Researcher: The feature that stands out at this site is an arginine on a target helix, exposed enough for both antibody chains to reach. What is the target, and what are we starting from?

Modeller: The target is Endoribonuclease L-PSP from Paracoccaceae, and the binder is an antibody Fv. Every structure and every outcome we discuss is a computed prediction; nothing here has been measured at the bench.

Target sequence: MYHEVIESPEAPLPLGTYTQARKAGNMIFLSGQAPIDPVEGSLAACTPEVQIRQCLKNLAAVARQAGGSLDDVVKVTVFLTDFGDFPIVNRCMAEFFSEPYPARSAVGAVALPAGGAVAIEAIMMLETC

Starting Fv, heavy then light chain: VH: EVQLVESGGGLIQPGGSLRLSCAASGLTLSDYNMHWVRQAPGKGLEWVSVLFASGKAKYADSVKGRFTISRNNSKNTLYLQMNSLRAEDTAIYYCARDERVNFDSWGQGTLVTVSS VL: DIQMTQSPSSVSASVGDRVTITCRASQGIYSALAWYQQKPGKAPQLLIYAASKLQSGVPPRFSGSGSGTDFTLTITSLQPEDFASYYCQQTISGYRTTFGGGTKVEIK

Computed backbone of the complex, before any changes:
Amino acid sequence: MYHEVIESPEAPLPLGTYTQARKAGNMIFLSGQAPIDPVEGSLAACTPEVQIRQCLKNLAAVARQAGGSLDDVVKVTVFLTDFGDFPIVNRCMAEFFSEPYPARSAVGAVALPAGGAVAIEAIMMLETC
Amino acid sequence: EVQLVESGGGLIQPGGSLRLSCAASGLTLSDYNMHWVRQAPGKGLEWVSVLFASGKAKYADSVKGRFTISRNNSKNTLYLQMNSLRAEDTAIYYCARDERVNFDSWGQGTLVTVSS
Amino acid sequence: DIQMTQSPSSVSASVGDRVTITCRASQGIYSALAWYQQKPGKAPQLLIYAASKLQSGVPPRFSGSGSGTDFTLTITSLQPEDFASYYCQQTISGYRTTFGGGTKVEIK
């Protein structure tokens, strides 16, 4: 029962002492995704909606590398520097997830990596029925 | 300048079909979530459907299974295919752009009348 | 679905009057509320978003307030072009957005 490292070339490369995800048994813990464009390596456009979409795209890429999809995500935690963006989170999650939606926490933050407006982390389970 | 122009409305018998069009200029439809909203004569506004930028579609329960939202990116045109029409579908149908959860641009509307 | 209840359904007023319209949500929606103006025979136009923020080009005589379940649109000095119907909309739902029943502001 070793903890496997998951790394997708379609998501931003780690820039520090973390991995994109770690698999422990049938659970996969996905690192918080900043709204970084994995091709450009820089912060996506400054609008909150574009940033939230980029976070979700990055998580989707890691989920695919893990052998699943966003539909296997059971928990998300959303970090916002402006909680007025919460309705936009709901709209973007309705686009990227199928019902039933994952469990969720939404938290206000003073600041986020790269000066982003949002960051999102997730927990997946594979081989669940 | 953003412009949305609906067309395809008319008089139809119950059980019939119509396809509404919404021609867009000043925006690329595939960059936005696009909606249909209807208003029965003398009544309020009712959300009908969304086509997300990704192409995923969602519907109000009252129209699910009967209506289909779609777009043609090369014509920059949004569509609403309406089947099995009922008298309660009688309304002015608007297309609207969703900008940051708000409907900031609307077309002028096209009237659909369903009666015998 | 989140139901939005507007009151009054209509109001008669004169130019220069203060008009107040209320909107109540069936459950808490934070500040995710928009207000629209619709003139006869025209499409709705966005007035206010996030409960209190004015859309670009909207005159400052319009204001919005409230959070949670109870919201208010106020017109401080009614002008001839303000005779219209007004709708609130909850924007908290992922896609199942809902509107209030509307308030018609008429010439007295």
């Amino acid at each position: 029962m070793y903890h496997e490292v998951i790394e997708s070339p379609e998501a931003p490369l780690p820039l520090g002492t973390y991995t994109q995800a770690r698999k422990a048994g049938n659970m996969i813990f996905l690192s918080g995704q900043a709204p970084i464009d994995p091709v450009e390596g820089s912060l996506a456009a400054c609008t909150p909606e574009v940033q939230i979409r980029q976070c979700l795209k990055n998580l989707a890429a890691v989920a695919r590398q893990a052998g699943g999809s966003l539909d296997d995500v059971v928990k998300v935690t959303v970090f916002l520097t402006d909680f007025g963006d919460f309705p936009i989170v709901n709209r973007c999650m309705a686009e990227f997830f199928s019902e039933p939606y994952p469990a969720r926490s939404a938290v206000g933050a003073v600041a986020l990596p790269a000066g982003g407006a949002v960051a999102i982390e997730a927990i997946m389970m594979l081989e669940t029925c | 300048e953003v412009q949305l122009v609906e067309s395809g409305g008319g008089l139809i018998q119950p059980g019939g079909s119509l396809r509404l069009s919404c021609a867009a200029s000043g925006l690329t439809l595939s960059d936005y979530n696009m909606h249909w909203v209807r208003q029965a004569p003398g009544k309020g506004l009712e959300w009908v459907s969304v086509l997300f930028a990704s192409g995923k579609a969602k519907y109000a329960d009252s129209v699910k299974g009967r209506f289909t939202i779609s777009r043609n990116n090369s014509k920059n045109t949004l569509y609403l295919q309406m089947n099995s029409l009922r008298a309660e579908d009688t309304a002015i149908y608007y297309c609207a752009r969703d900008e940051r959860v708000n409907f900031d641009s609307w077309g002028q509307g096209t009237l659909v009348t369903v009666s015998s | 679905d989140i139901q939005m209840t507007q009151s009054p359904s209509s109001v008669s007023a004169s130019v220069g009057d203060r008009v107040t319209i209320t909107c109540r949500a069936s459950q808490g929606i934070y500040s995710a509320l928009a207000w629209y103006q619709q003139k006869p025979g025209k499409a709705p136009q966005l007035l206010i978003y996030a409960a209190s923020k004015l859309q670009s080009g909207v005159p400052p005589r319009f204001s919005g307030s409230g959070s949670g379940t109870d919201f208010t649109l106020t017109i401080t000095s009614l002008q001839p072009e303000d005779f219209a119907s007004y709708y609130c909309q909850q924007t908290i739902s992922g896609y199942r957005t809902t509107f209030g029943g509307g308030t018609k502001v008429e010439i007295k």

Modeller: Binder residues carry the prefix H: or L:, and residues without a prefix belong to the target. Numbering runs sequentially along each chain. The arginine is Arg91. In the starting model H:Asp98 forms a salt bridge with it, while H:Phe52 and H:Val101 lie against it. H:Ser54 and H:Lys56 hold the helix end around Glu95, and L:Tyr30, L:Ala32 and L:Ile92 cover Phe86 and Pro87.

Researcher: The first candidate is H:R100M, in CDR-H3. What does the arginine do there?

Modeller: H:Arg100 only grazes Glu49, Ile88 and Arg91. With methionine, the candidate is predicted to bind better, so it becomes the incumbent. H:Met100 nestles against Thr47, Pro48, Glu49 and Ile88, and its backbone hydrogen-bonds to Glu49. The likely reason is that an uncharged, greasy side chain suits Pro48 and Ile88 better than a charged one. One blemish appears: H:Asp98 now sits near Glu49, another negative charge.

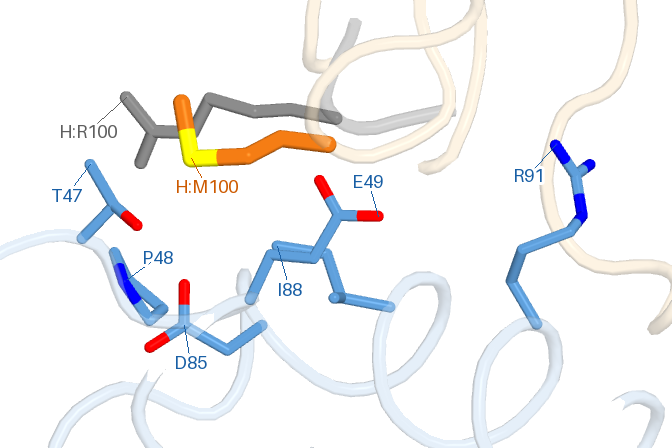
H:R100M beside target residues Thr47, Pro48, Glu49, Ile88 and Arg91, with the old side chain gray, the new one orange and the target blue. Each close-up shows one of several predicted models, with close polar atoms joined by dashes; a bond that most other predictions lack is treated as absent in the text.

Researcher: Next is H:K58L, in CDR-H2. Does that lysine touch the target?

Modeller: Not in any lasting way. Even so, predicted affinity is far lower with leucine, and the incumbent stays. The model doesn't place this candidate reliably, so no new contacts can be read, and the old ones don't explain the drop.

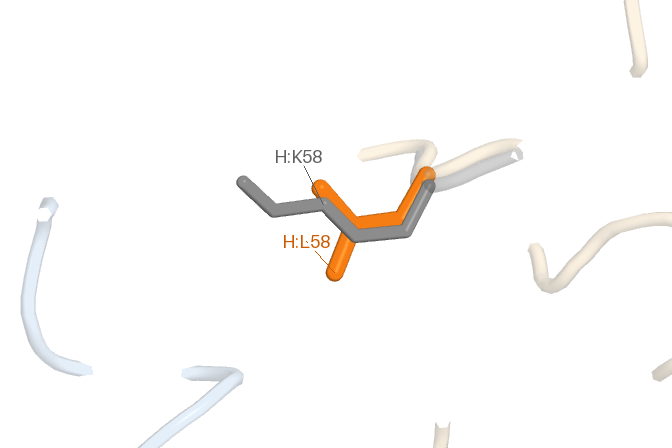
H:K58L laid onto the earlier design's pose, with no target residue close enough to be drawn.

Researcher: Now three replacements together: H:D31S + H:D98L + L:Y30F. What is at stake?

Modeller: H:Asp31, in CDR-H1, has no lasting contact. H:Asp98 holds the salt bridge with Arg91, though it also sits near Glu49. L:Tyr30, in CDR-L1, rests on Phe86. The candidate is inferior by a wide margin, and its placement is too uncertain to show what replaces those contacts. Leucine can't pair with Arg91's charge, which may be part of the cause, but the three changes aren't separated.

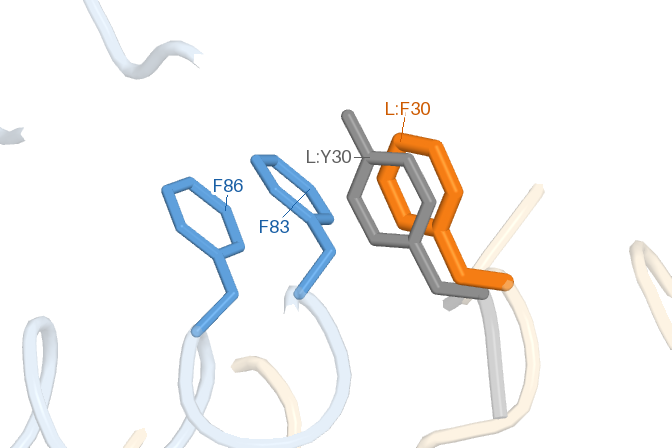
L:Y30F laid onto the earlier design's pose, near target residues Phe83 and Phe86.

Researcher: Another triple: H:A53L + H:E99R + L:T91V. Where do these sit?

Modeller: H:Ala53, in CDR-H2, lightly meets Arg53 and Glu95. H:Glu99, in CDR-H3, brushes Glu49, and L:Thr91, in CDR-L3, brushes Pro87 and Arg91. Together the replacements are predicted to weaken binding, so the incumbent holds.

Here the contacts can be read. H:Leu53 lies against Arg53, H:Arg99 finds no lasting partner, and L:Val91 keeps only a light touch on Pro87. H:Asn33 gains a hydrogen bond to Glu49, L:Tyr95 settles on Ala94, and H:Asp98 is no longer close to Glu49. Against that, H:Met100 loses its backbone hydrogen bond to Glu49, and L:Ala32 loses Pro87. Those losses may outweigh the gains, but no single replacement can be blamed.

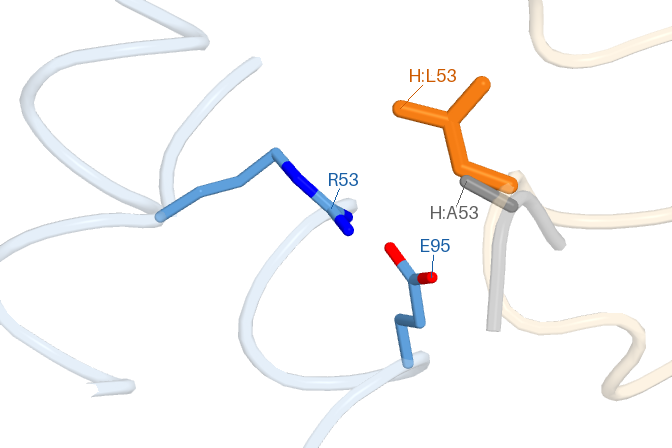
H:A53L beside target residues Arg53 and Glu95.

Researcher: What about H:F52W + L:G94S + L:Y95F?

Modeller: H:Phe52 lies against Arg91, Ala94 and Glu95. The backbone of L:Gly94 hydrogen-bonds to Arg91, and L:Tyr95 makes light contact with Arg91, Ala94, Glu99 and Tyr101. This candidate is predicted to bind far worse, without a dependable pose to inspect. All three positions border Arg91 or its neighbors, and the result doesn't say which replacement does the harm.

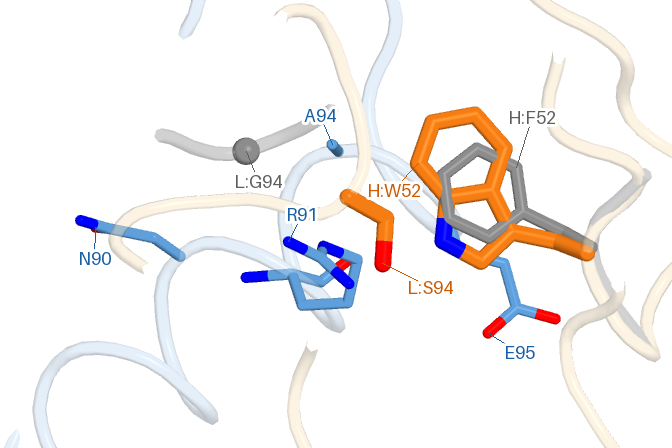
H:F52W and L:G94S laid onto the earlier design's pose, near target residues Asn90, Arg91, Ala94 and Glu95.

Researcher: H:Ala53 comes up again in H:A53L + L:I92E + L:G94W. What does L:Ile92 do?

Modeller: It covers Phe86 and Pro87, and its backbone hydrogen-bonds to Asn90. H:Ala53 and L:Gly94 have the same roles as before in the incumbent. Predicted affinity falls far below the incumbent's, again with no reliable placement. Putting a charged glutamate where isoleucine meets Phe86 and Pro87 is a plausible cause, though the other two replacements could contribute.

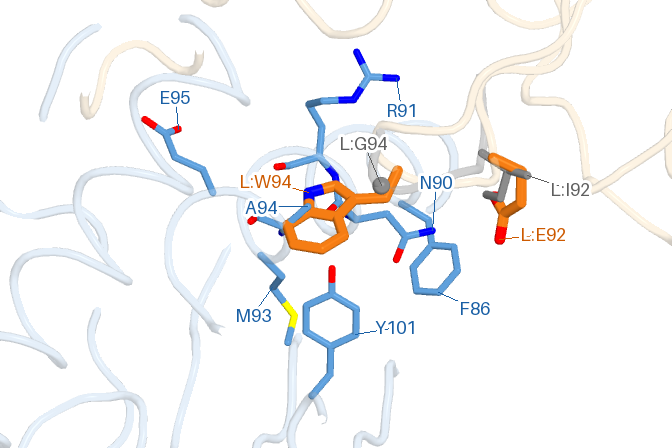
L:G94W and L:I92E laid onto the earlier design's pose, near target residues Phe86, Asn90, Arg91, Ala94 and Glu95.

Researcher: Here is a single replacement, L:Y95P. The tyrosine's contacts are light, so how much does it matter?

Modeller: A great deal, by this prediction: the candidate is far inferior to the incumbent. L:Pro95 does rest on Ala94, but H:Lys56 loses its hydrogen bond to the backbone of Ala94. Proline also lacks tyrosine's aromatic ring and its hydroxyl, and either could matter.

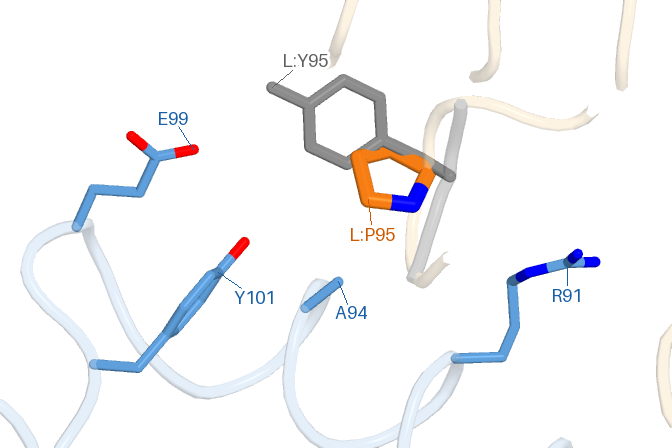
L:Y95P beside target residues Arg91, Ala94, Glu99 and Tyr101.

Researcher: Then L:Y95F is a useful comparison, since it keeps the ring.

Modeller: It removes only the hydroxyl from a side chain that lightly meets Arg91, Ala94, Glu99 and Tyr101. It too is predicted to weaken binding severely, and the incumbent remains. The new pose isn't trustworthy, but the comparison suggests that the ring alone is not enough and that the polar hydroxyl counts. In the starting model, this tyrosine hydrogen-bonds to Glu99.

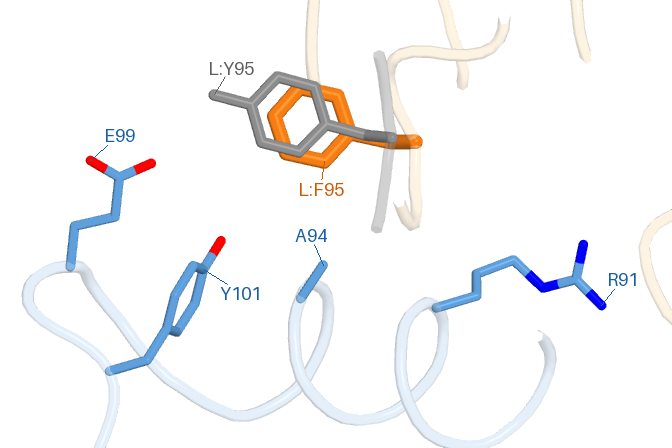
L:Y95F beside target residues Arg91, Ala94, Glu99 and Tyr101.

Researcher: L:T97D puts an acid near Arg91. What does the threonine do now?

Modeller: L:Thr97, in CDR-L3, just grazes Arg91. On charge alone aspartate looks reasonable, yet the candidate is predicted to bind far worse. It has no confident placement, and the contacts offer no explanation. An opposite charge nearby is evidently no guarantee of a better score.

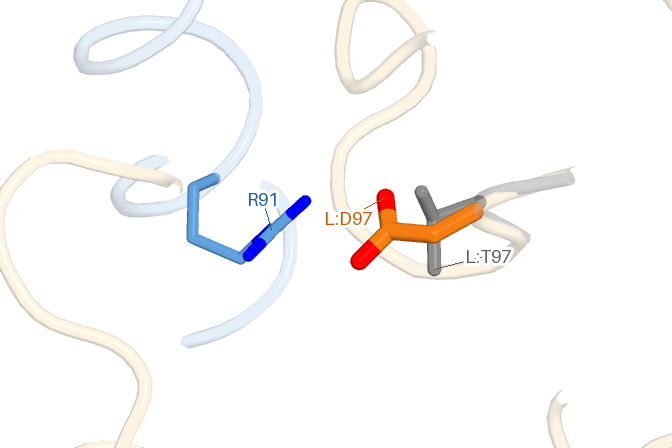
L:T97D laid onto the earlier design's pose, near target residue Arg91.

Researcher: And H:V101F, at the tip of the heavy chain's contact with Pro87?

Modeller: H:Val101 sits against Pro87, Ile88 and Arg91. With phenylalanine, predicted affinity is far lower and the incumbent is unchanged. No new contacts can be read with confidence. Phenylalanine is much bulkier than valine, so a lack of room is the likely reason.

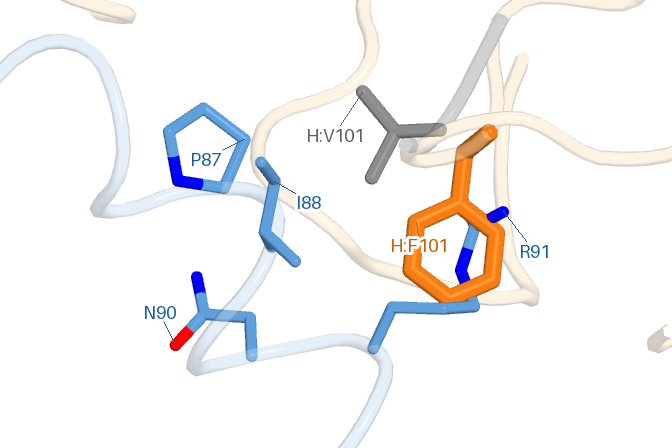
H:V101F laid onto the earlier design's pose, near target residues Pro87, Ile88, Asn90 and Arg91.

Researcher: H:D31L changes a residue that has no lasting contact. Does it matter on its own?

Modeller: It does: the candidate is inferior by a large margin. The model can't settle its pose, and nothing H:Asp31 touches accounts for the result.

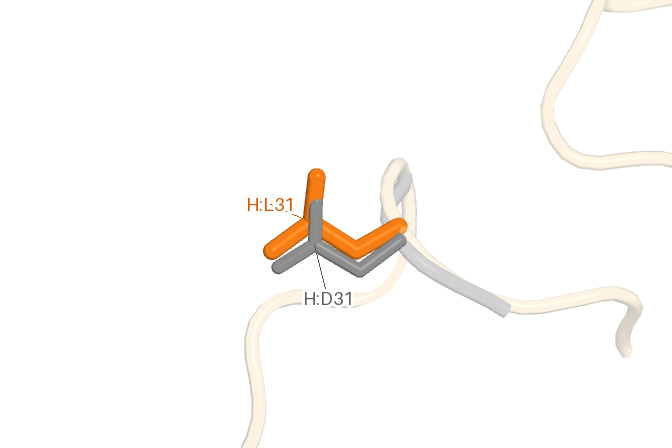
H:D31L laid onto the earlier design's pose, with no target residue close enough to be drawn.

Researcher: Back to H:Ala53, this time with H:A53E alone.

Modeller: The alanine has only its light contacts with Arg53 and Glu95. Glutamate is predicted to strengthen binding, and this candidate becomes the incumbent, keeping H:Met100. H:Glu53 forms a salt bridge with Arg53 and lies along it, while its backbone hydrogen-bonds to Glu95. H:Lys56 also gains a hydrogen bond to the backbone of Glu95. Opposite charges meeting at Arg53 are the likely reason, despite Glu49 being close by.

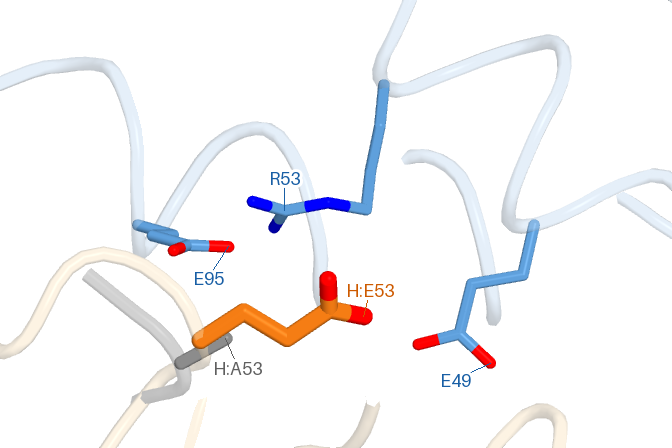
H:A53E beside target residues Glu49, Arg53 and Glu95.

Researcher: Next, H:E53W + H:D98S + L:T97P.

Modeller: H:Glu53 has the Arg53 salt bridge just described, H:Asp98 has the one with Arg91, and L:Thr97 now has no lasting contact. The candidate is predicted to bind far worse, so H:Glu53 stays. Its pose is unreliable, but two acids that pair with target arginines are gone, which may explain much of the loss. The share due to each replacement is unknown.

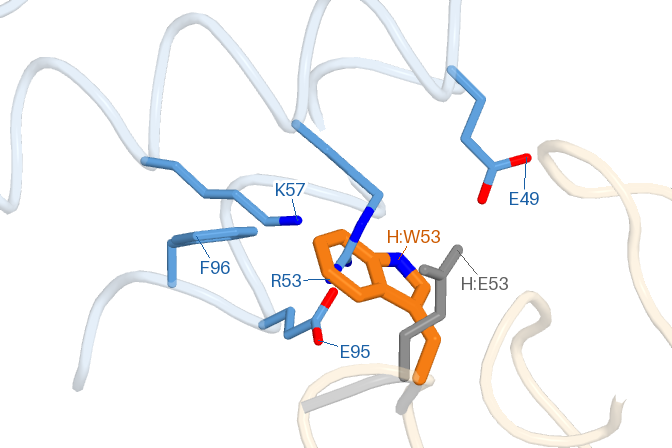
H:E53W laid onto the earlier design's pose, near target residues Glu49, Arg53, Lys57, Glu95 and Phe96.

Researcher: And H:N33T + H:K58L + H:E99Y? H:K58L has appeared before.

Modeller: H:Asn33 skims Glu49, Arg91 and Glu95, H:Lys58 has no lasting contact, and H:Glu99 skims Thr47 and Glu49. This candidate is superior by the score, and all three replacements are carried forward.

The contacts barely account for it. H:Thr33 has no lasting contact, H:Leu58 just reaches Ala94, and H:Tyr99 skims the same two residues as the glutamate did. H:Lys56 even loses its hydrogen bond to the backbone of Glu95. Removing a negative charge near Glu49 may help, but the credit can't be divided. H:K58L fared far worse alone in an earlier incumbent, so its effect seems to depend on its surroundings.

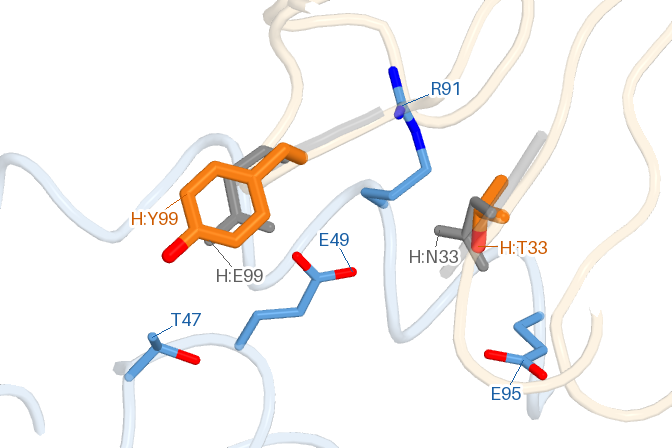
H:N33T and H:E99Y beside target residues Thr47, Glu49, Arg91 and Glu95.

Researcher: Where does that leave the overall best?

Modeller: It is this latest incumbent, carrying H:R100M + H:A53E + H:N33T + H:K58L + H:E99Y. It is predicted to bind far better than the starting Fv, and its modelled interface is confident.

Final Fv, heavy then light chain: VH: EVQLVESGGGLIQPGGSLRLSCAASGLTLSDYTMHWVRQAPGKGLEWVSVLFESGKALYADSVKGRFTISRNNSKNTLYLQMNSLRAEDTAIYYCARDYMVNFDSWGQGTLVTVSS VL: DIQMTQSPSSVSASVGDRVTITCRASQGIYSALAWYQQKPGKAPQLLIYAASKLQSGVPPRFSGSGSGTDFTLTITSLQPEDFASYYCQQTISGYRTTFGGGTKVEIK

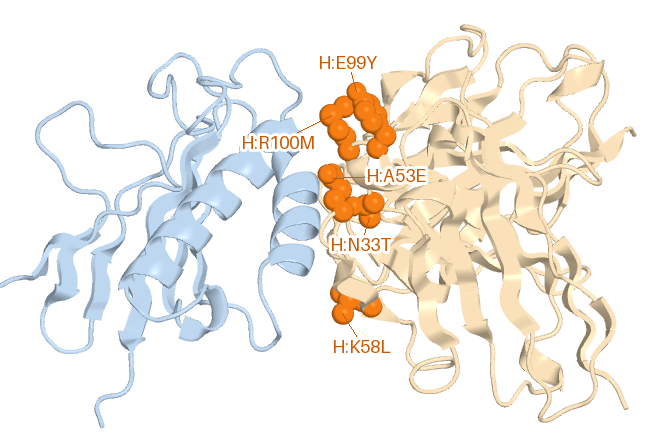
The whole final complex, with the target pale blue, the binder pale orange and the side chains that differ from the start shown as orange spheres.

Researcher: So what does this target want from a binder?

Modeller: The predictions favor acids facing its arginines: H:Asp98 for Arg91 and H:Glu53 for Arg53. Glutamate at H:53 wins on its own, whereas leucine and tryptophan there appear only in losing combinations. Both candidates that remove H:Asp98 do far worse, also in combinations.

Around Pro48, Pro87 and Ile88, they favor uncharged side chains of the right size: methionine at H:100 rather than arginine, and valine at H:101 rather than bulky phenylalanine. L:Tyr30, L:Ala32 and L:Ile92 cover Phe86 and Pro87, where a charge such as glutamate at L:92 is best avoided, though that was seen only in a combination.

At the helix end, H:Phe52 lies against Arg91, Ala94 and Glu95, while H:Ser54 and H:Lys56 supply polar contacts to Glu95 and nearby backbone. L:Tyr95 should stay tyrosine, since both phenylalanine and proline fail there alone. L:Gly94 is best left alone, with less certainty.

Researcher: And the positions with little contact?

Modeller: They still deserve caution. Leucine at H:31 and aspartate at L:97 each score far worse alone, for reasons the contacts don't show. Leucine at H:58 fails in one setting and belongs to a winning set in another, so a replacement is best judged in the design that will carry it.